Swapping side chains on a minibinder for S-adenosylmethionine decarboxylase

A tyrosine on a loop, next to an aspartate, was the landmark of this site on the S-adenosylmethionine decarboxylase proenzyme from Marininema.

The target sequence, possibly one domain of the protein, was: MEEYSTFGRHVAMDAWGVDFGLLNDATTLEKHMKDAAEKSGATVLSSQAKVFDPQGATVLVLLSESHISIHTYPEKGFAALDCYTCGYDVDPMVAIQYMLTVLKPTQAFEKVMRRGDGPIEVVKPVSPVKKRLVHQ

The starting 90-residue minibinder was: GFLDDFEAGMRAIVENFSDLSGSLSLEEKYEFVLEEQSEFYNEQKAALLADAAENGVSEEEVDALLEEMFDIYVEFRRAFKDAFYAARNQ

Computed backbone of the complex, before any changes:
Amino acid sequence: MEEYSTFGRHVAMDAWGVDFGLLNDATTLEKHMKDAAEKSGATVLSSQAKVFDPQGATVLVLLSESHISIHTYPEKGFAALDCYTCGYDVDPMVAIQYMLTVLKPTQAFEKVMRRGDGPIEVVKPVSPVKKRLVHQ
Amino acid sequence: GFLDDFEAGMRAIVENFSDLSGSLSLEEKYEFVLEEQSEFYNEQKAALLADAAENGVSEEEVDALLEEMFDIYVEFRRAFKDAFYAARNQ
């Protein structure tokens, strides 16, 4: 029996060193963003893409479970991505990692936030002690 | 090889879910495995890219390996999600 939950995970990802042509191709980005959402287990409801003058794109994908978005700065080789999904069933990190396989950045920075269950919490790395014990 | 070792590592992380401390809540165990999988994937991807650069591995070969790594990563995250729901739904 499914619970009602306000819990969600929010992944923010900054990608640097991405190809100019790809970051300036809103149509291709929109296709990849929908594919990323599907890989995560999300259900795509709709999407919008905006092309900016002289360059750059924003793609928003509305999901049954919330959203995934990208904002690009082709002249800087930079994309800002975020994926927020409610519940435990959809995996927003899979969507973000799929986009990294497409974008092929030279450097990427991530933060994961847990929301809707007390204060917003930035997820910390797994403790080395627990990691060692589990592997032994 | 590399992909076999990566898959074995991902498998071990999922299999450790049931062995985690009983003092952790089910949600804490879930987050623990997700984080360990993400850290392991990022570490192994970086290692692959560094090795490929040092040995002059073609872009096509690197892309094929990265694609297979991603598929393995997704497979084990889904396996873990299934384990989590099984634990919640008993």
């Amino acid at each position: 029996m499914e619970e009602y939950s306000t819990f969600g995970r929010h992944v923010a990802m900054d990608a640097w060193g991405v190809d100019f042509g790809l970051l300036n191709d809103a149509t291709t980005l929109e296709k990849h963003m929908k594919d990323a959402a599907e890989k995560s287990g999300a259900t795509v409801l709709s999407s919008q893409a905006k092309v900016f003058d002289p360059q750059g794109a924003t793609v928003l994908v509305l999901l049954s479970e919330s959203h995934i978005s990208i904002h690009t700065y082709p002249e800087k080789g930079f994309a800002a991505l975020d994926c927020y999904t409610c519940g435990y069933d959809v995996d927003p990190m899979v969507a973000i990692q799929y986009m990294l396989t497409v974008l092929k950045p030279t450097q990427a920075f991530e933060k994961v936030m847990r929301r809707g269950d007390g204060p917003i919490e930035v997820v910390k790395p797994v403790s080395p002690v627990k990691k060692r014990l589990v592997h032994q | 090889g590399f992909l076999d070792d990566f898959e074995a590592g991902m498998r071990a992380i999922v299999e450790n879910f049931s062995d985690l401390s009983g003092s952790l809540s089910l949600e804490e165990k879930y987050e623990f495995v997700l984080e360990e999988q993400s850290e392991f994937y990022n570490e192994q991807k970086a290692a692959l890219l560094a090795d490929a650069a040092e040995n002059g591995v073609s872009e096509e070969e690197v892309d094929a390996l990265l694609e297979e790594m991603f598929d393995i990563y997704v497979e084990f995250r889904r396996a873990f999600k299934d384990a989590f729901y099984a634990a919640r739904n008993q």

Nothing was measured in a laboratory; every structure and outcome was computed.

The landmark, target Tyr88, lay among binder residues Glu27, Tyr30, Phe84 and Tyr85. The site also included acidic loop residues (Asp89, Asp91), basic strand residues (Arg9, Arg114), a helix bearing Met93, Val94 and Gln97, and a greasy loop from Val123 to Val126. The binder faced these with its second and third helices. Each mutant was built on the best design so far and compared with it.

1. Relative to the starting design, Tyr73Arg was predicted to bind far worse. Tyr73, on the binder's third helix, had rested against target Gln97, and the mutant could not be placed reliably on the target. A flexible, charged chain was probably a poor substitute for a flat ring against this uncharged part of the target helix. The swap was dropped.

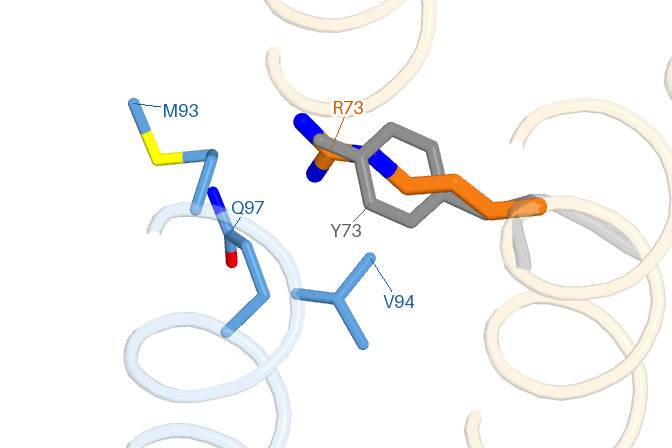
Tyr73Arg, laid onto the earlier design's pose near target Met93, Val94 and Gln97, with the old side chain gray, the new one orange and target residues blue. These views use one predicted model apiece and draw its polar contacts as dashes; some don't hold up in repeat predictions, and the text doesn't count them.

2. Once Ser38Asn was introduced, the design became a tighter binder in the prediction. Ser38, on the second helix, had only grazed target Met93. Asn38 lay against that methionine and hydrogen-bonded to target Gln97 and Glu110, plausibly because its longer amide could reach partners that serine could not. Elsewhere, binder Tyr73 gained contact with target Val94, while binder Arg78 lost a hydrogen bond to the backbone of target Lys39. This mutant became the best design so far.

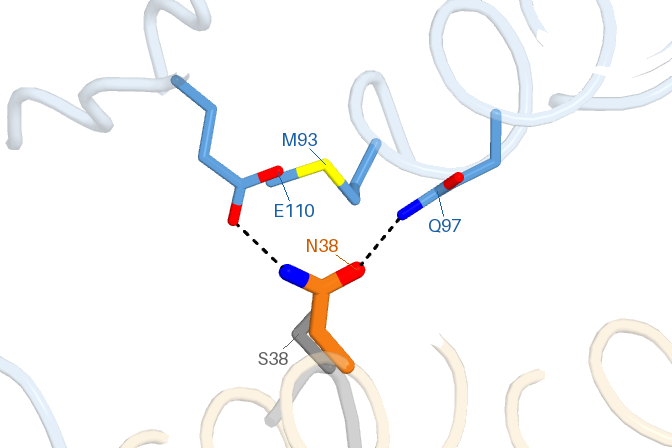
Ser38Asn with target Met93, Gln97 and Glu110.

3. With Phe32Tyr and Glu35Gln together, the binder was predicted to outperform the best design so far. On the second helix, position 32 kept its contact with target Val126 but left Lys130, while position 35 added target Val126 to its contact with Val123. A neutral amide may have suited these valines better than a carboxylate, though neither swap was tested alone. Binder Glu27 also gained a hydrogen bond to target Tyr88, and binder Leu34 settled against target Arg9. Both swaps were carried forward.

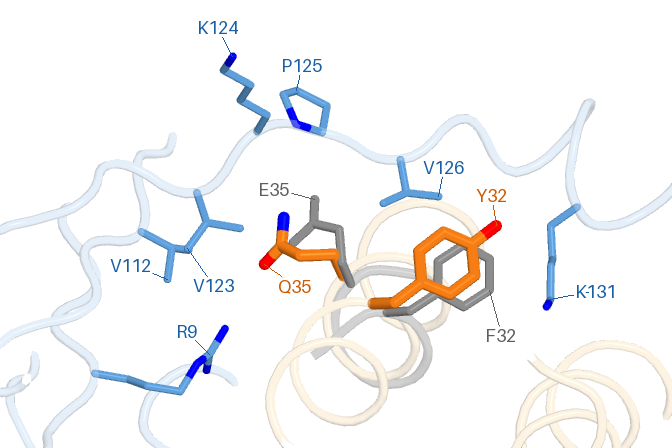
Phe32Tyr and Glu35Gln beside the target's Val123 to Val126 loop.

4. The Phe70Val and Arg77Asn swaps greatly decreased the binder's predicted affinity. On the third helix, Phe70 had spanned target Gln97, Tyr98 and Thr101, while Arg77 had touched target Val94 and formed a salt bridge with Asp91. No dependable binding arrangement emerged for the mutant. Losing a broad ring, a charge pair or both could explain this, and the two swaps were discarded.

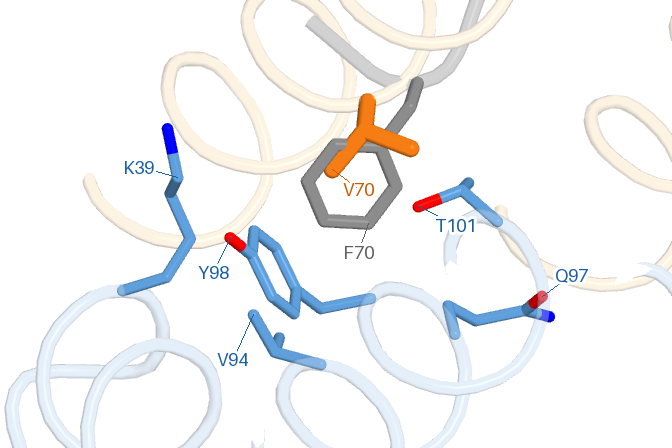
Phe70Val with target Val94, Gln97, Tyr98 and Thr101.

5. For Phe40Tyr with Asp51Asn, the computed verdict was neutral. Both sat on the second helix, where Phe40 had only brushed target Arg132 and Asp51 had no lasting partner. Neither replacement held a contact, so there was apparently little to gain or lose. Neither was kept.

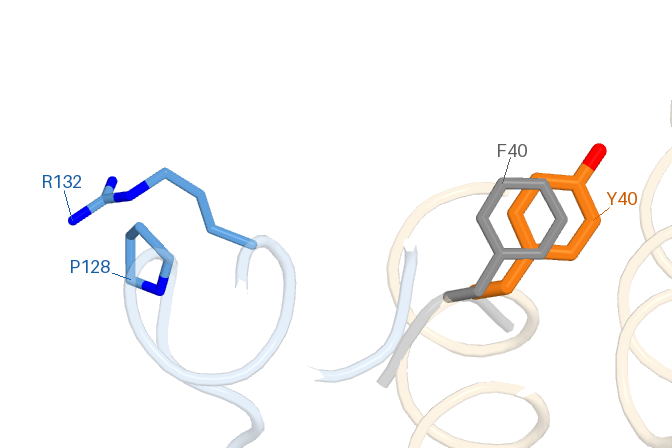
Phe40Tyr near target Pro128 and Arg132.

6. Relative to the best design so far, Lys45Leu with Phe84Ile was expected to bind far worse. On the second helix, Leu45 traded lysine's hydrogen bond to target Gln97 for contact with Leu100. On the third, Ile84 lost the ring's hold on target Tyr88. The binder shifted, gaining contacts at target Thr101 and Lys104 while its Glu27 and Tyr30 also let go of that tyrosine. The gains seemed not to offset the losses, and the pair was dropped.

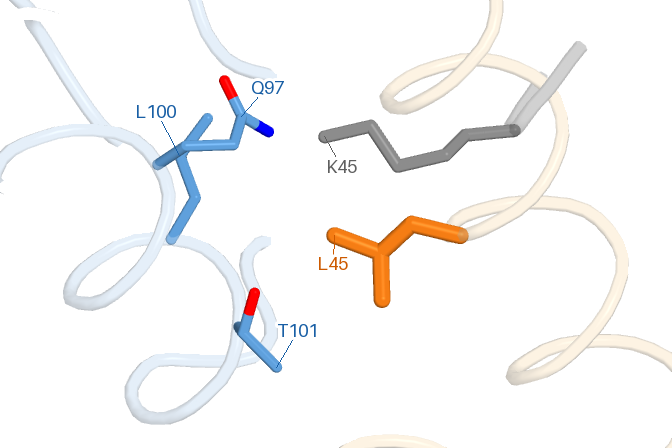
Lys45Leu with target Gln97, Leu100 and Thr101.

7. Once Leu34Arg and Arg77Leu were introduced, the modelled binding became much weaker. Leu77 still touched target Val94 but could not pair with Asp91. Arg34, on the second helix, took over that salt bridge, yet placed a positive charge beside target Arg9, where leucine had nestled. Binder Asn38 also left target Met93. Although Arg77 had been near Arg9 too, the charge may have been better accommodated there. The mutant was set aside.

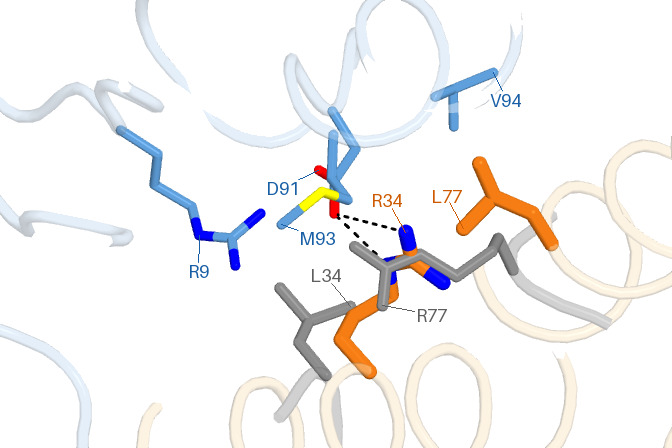
Leu34Arg and Arg77Leu with target Arg9, Asp91, Met93 and Val94.

8. Assessed alone, Phe40Tyr was predicted to perform like the best design so far. The faint contact with target Arg132 again disappeared, and the added hydroxyl found no steady partner. This supported reading position 40 as peripheral, and Phe40 stayed.

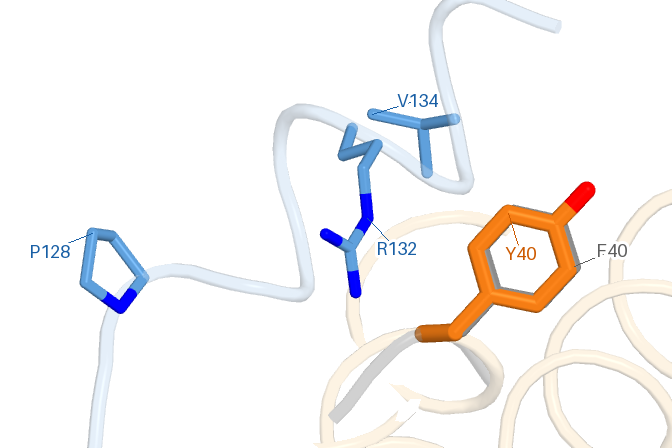
Phe40Tyr near target Pro128, Arg132 and Val134.

9. Together, Glu39Arg and Tyr73Asn sharply lowered the computed affinity. Glu39, on the binder's second helix, had lain against target Pro125 and Val126 and hydrogen-bonded to the latter's backbone; arginine kept none of this. Asn73 hydrogen-bonded to target Gln97 but gave up the ring's packing there and on Val94. Binder Asn42 and Lys45 lost their bonds to Gln97, as did Asn38 to target Glu110. The result fitted a need for the ring at position 73, though Arg39 may have contributed. Both swaps were dropped.

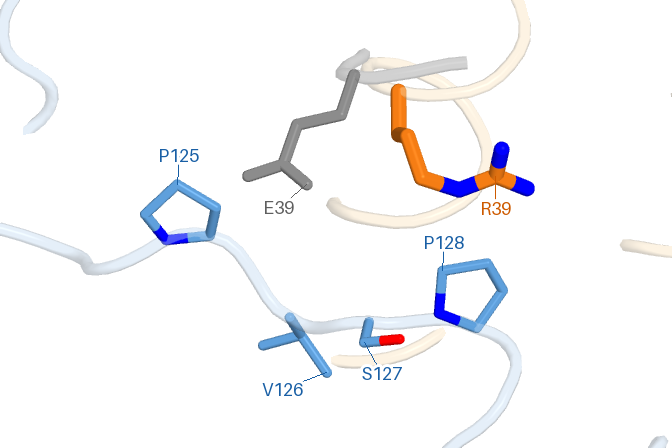
Glu39Arg beside target Pro125, Val126, Ser127 and Pro128.

10. For Lys81Asp, the predicted verdict was strongly unfavorable. Lys81, on the third helix, had lain along target Asp89 and hydrogen-bonded to its backbone. Asp81 instead paired with target Arg9 and came close to the like charge of Asp91. The binder moved, and its Glu31 lost a salt bridge to that arginine. A short acid probably suited this acidic loop much less than a long, positive chain, so lysine stayed.

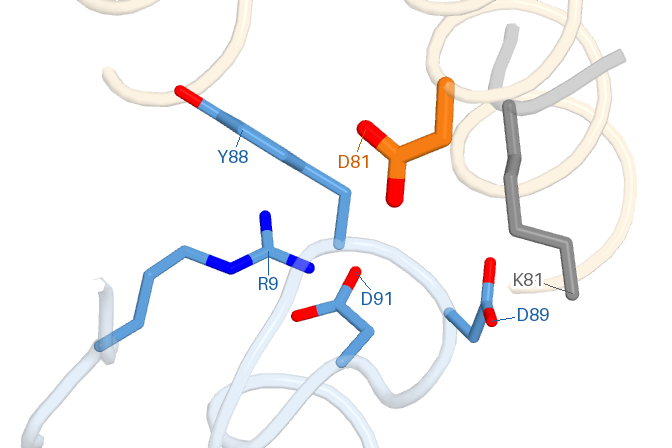
Lys81Asp with target Arg9, Tyr88, Asp89 and Asp91.

11. Compared with the best design so far, Glu31Asp with Gln35Phe was predicted to bind worse. Asp31, on the second helix, preserved the salt bridges to target Arg9 and Arg114 but no longer reached Val123. Phe35 touched target Val123 and Pro125 and left Val126. The binder shifted, bringing its Glu39 near the like charge of target Glu110. Either the shorter acid or the bulkier ring could have caused this, and neither was kept.

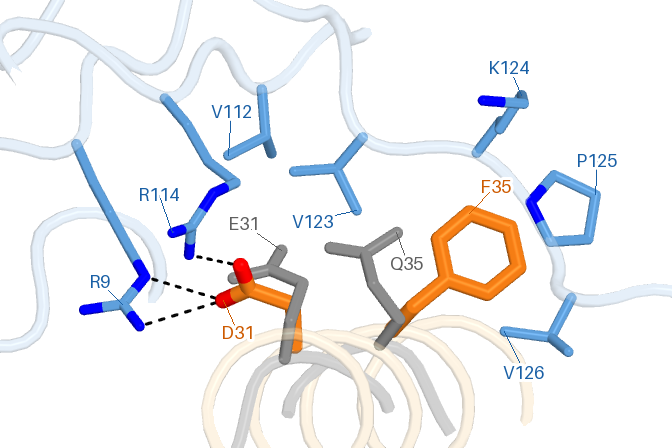
Glu31Asp and Gln35Phe with target Arg9, Arg114, Val123, Pro125 and Val126.

12. With Gln35Ala in place, the modelled binding was neither tighter nor weaker. Glutamine had leaned on target Val123 and Val126, whereas alanine only skimmed Val126. That packing therefore seemed dispensable, suggesting that the earlier gain came from removing the charge at position 35, from binder Tyr32, or both. Gln35 was retained.

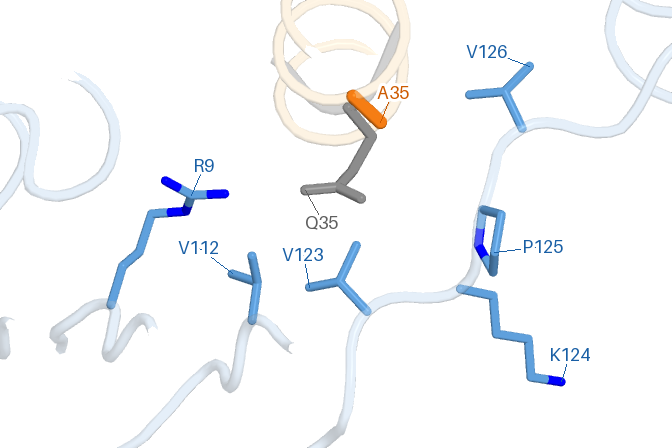
Gln35Ala near target Val123, Pro125 and Val126.

13. Carrying Glu36Tyr and Lys81Phe, the binder was predicted to fall far short of the best design so far. On the second helix, Glu36 had scarcely met target Lys131; Tyr36 bonded to its backbone and spread over Val126, Leu133 and Val134. Phe81, however, left target Asp89 for Tyr88. As with aspartate at position 81, losing lysine's hold on the acidic loop was a plausible cause, though this pair could not isolate it. The mutant was discarded.

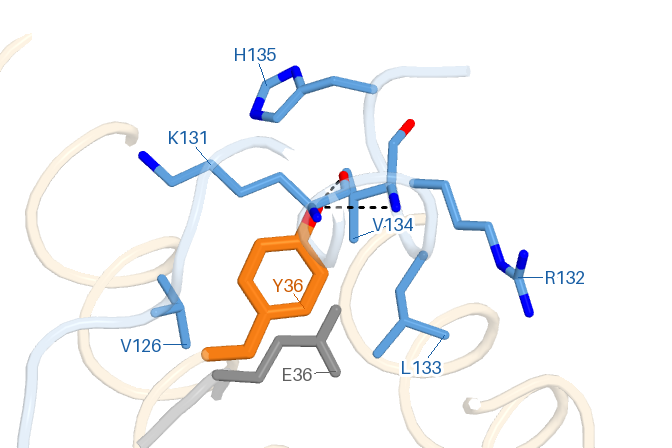
Glu36Tyr with target Val126, Lys131, Leu133 and Val134.

14. The Asn89Leu swap decreased the binder's expected affinity. Neither side chain, at the end of the third helix, made a lasting contact with the target. Binder Arg77 left target Val94 and binder Gln35 gained a bond to the backbone of target Lys124, but these distant changes offered no clear explanation. Asparagine stayed.

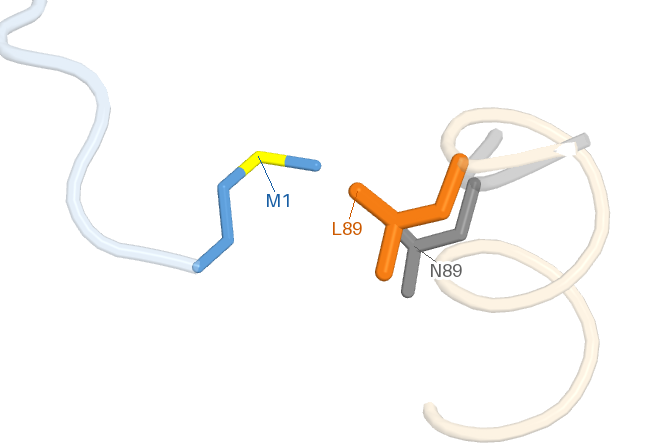
Asn89Leu near target Met1.

15. For Tyr85Leu, the computed verdict was neutral. Tyr85, on the third helix, had covered target Tyr88 and Asp89 and hydrogen-bonded to the aspartate; leucine hardly reached either. Binder Glu27 also lost its bonds to target Tyr88 and Arg114, and binder Leu34 left target Arg9. The contacts did not explain this tolerance, which cautioned against blaming the same losses in other mutants. The swap was not kept.

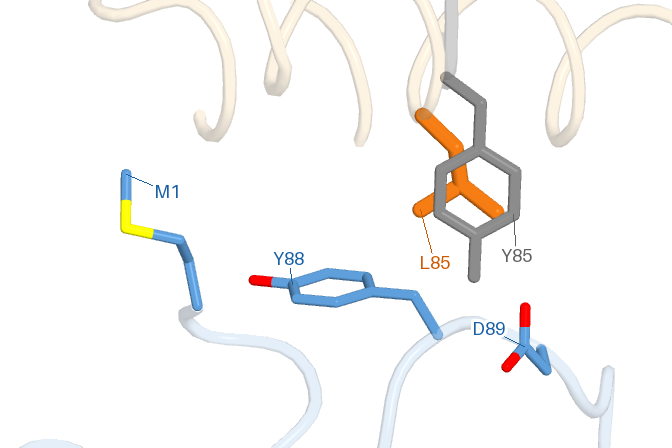
Tyr85Leu with target Met1, Tyr88 and Asp89.

16. Relative to the best design so far, Glu27Arg with Arg88Met was expected to bind worse. On the second helix, Arg27 gave up glutamate's contacts with target Tyr88 and replaced a salt bridge to Arg114 with a like-charge encounter. On the third, Met88 lost the salt bridge to target Glu2. Binder Tyr30 also left the target tyrosine. Poorer charge matching was a likely cause, though the swaps' shares were unknown, and both were dropped.

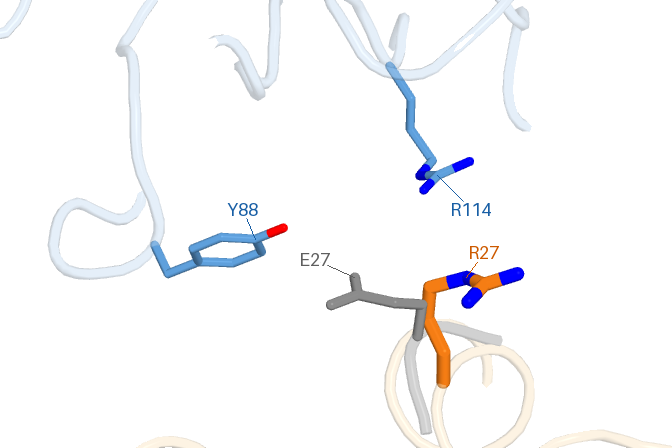
Glu27Arg with target Tyr88 and Arg114.

17. Once Glu36Trp was introduced, the predicted binding stayed about the same. In place of glutamate's slight touch on target Lys131, the large ring covered Val126, Lys131, Val134 and His135. Binder Glu39 and Glu43 also gained salt bridges to that lysine. Lying toward the end of the target chain, these contacts may have been too peripheral to help. The swap was not adopted.

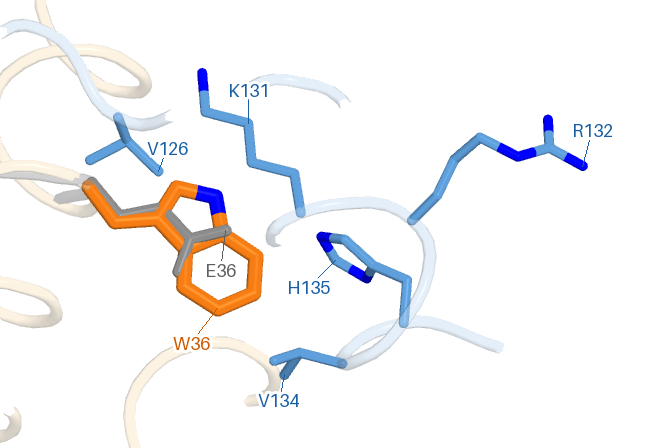
Glu36Trp with target Val126, Lys131, Val134 and His135.

The best design overall was mutant 3, which carried Phe32Tyr, Glu35Gln and Ser38Asn. It was predicted to bind far better than the start, with a confidently modelled interface.

Its sequence was: GFLDDFEAGMRAIVENFSDLSGSLSLEEKYEYVLQEQNEFYNEQKAALLADAAENGVSEEEVDALLEEMFDIYVEFRRAFKDAFYAARNQ

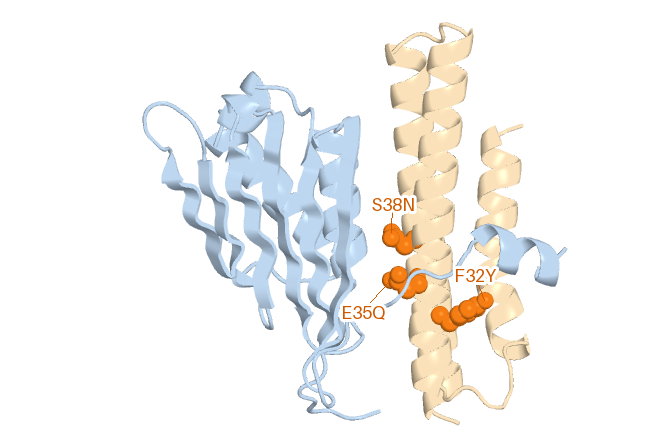
The whole final complex, with the target pale blue, the binder pale orange and the side chains that differ from the start as orange spheres.

Against the target's Met93 to Thr101 helix, the predictions favored an amide at binder position 38, able to reach target Gln97 and Glu110, and an aromatic ring at 73. At the target's acidic loop, they favored a long, positive side chain at binder position 81. Beside the target's valine loop, they favored binder Tyr32 with an uncharged residue at 35, where alanine served as well as glutamine.

Paired swaps gave less certain support for keeping binder Phe70 and Lys45 at the target helix, Arg77 at target Asp91, Phe84 at target Tyr88, and Glu39 at target Val126. They likewise favored binder Glu27, Glu31 and Leu34 opposite the target's arginines.

The predictions argued against arginine at binder position 73, an acid at 81 and, without a clear reason, leucine at 89. Added bulk at 36 or 40 brought no computed benefit. Overall, they favored preserving the central rings and matched charges, and filling polar gaps with side chains just long enough to reach a partner.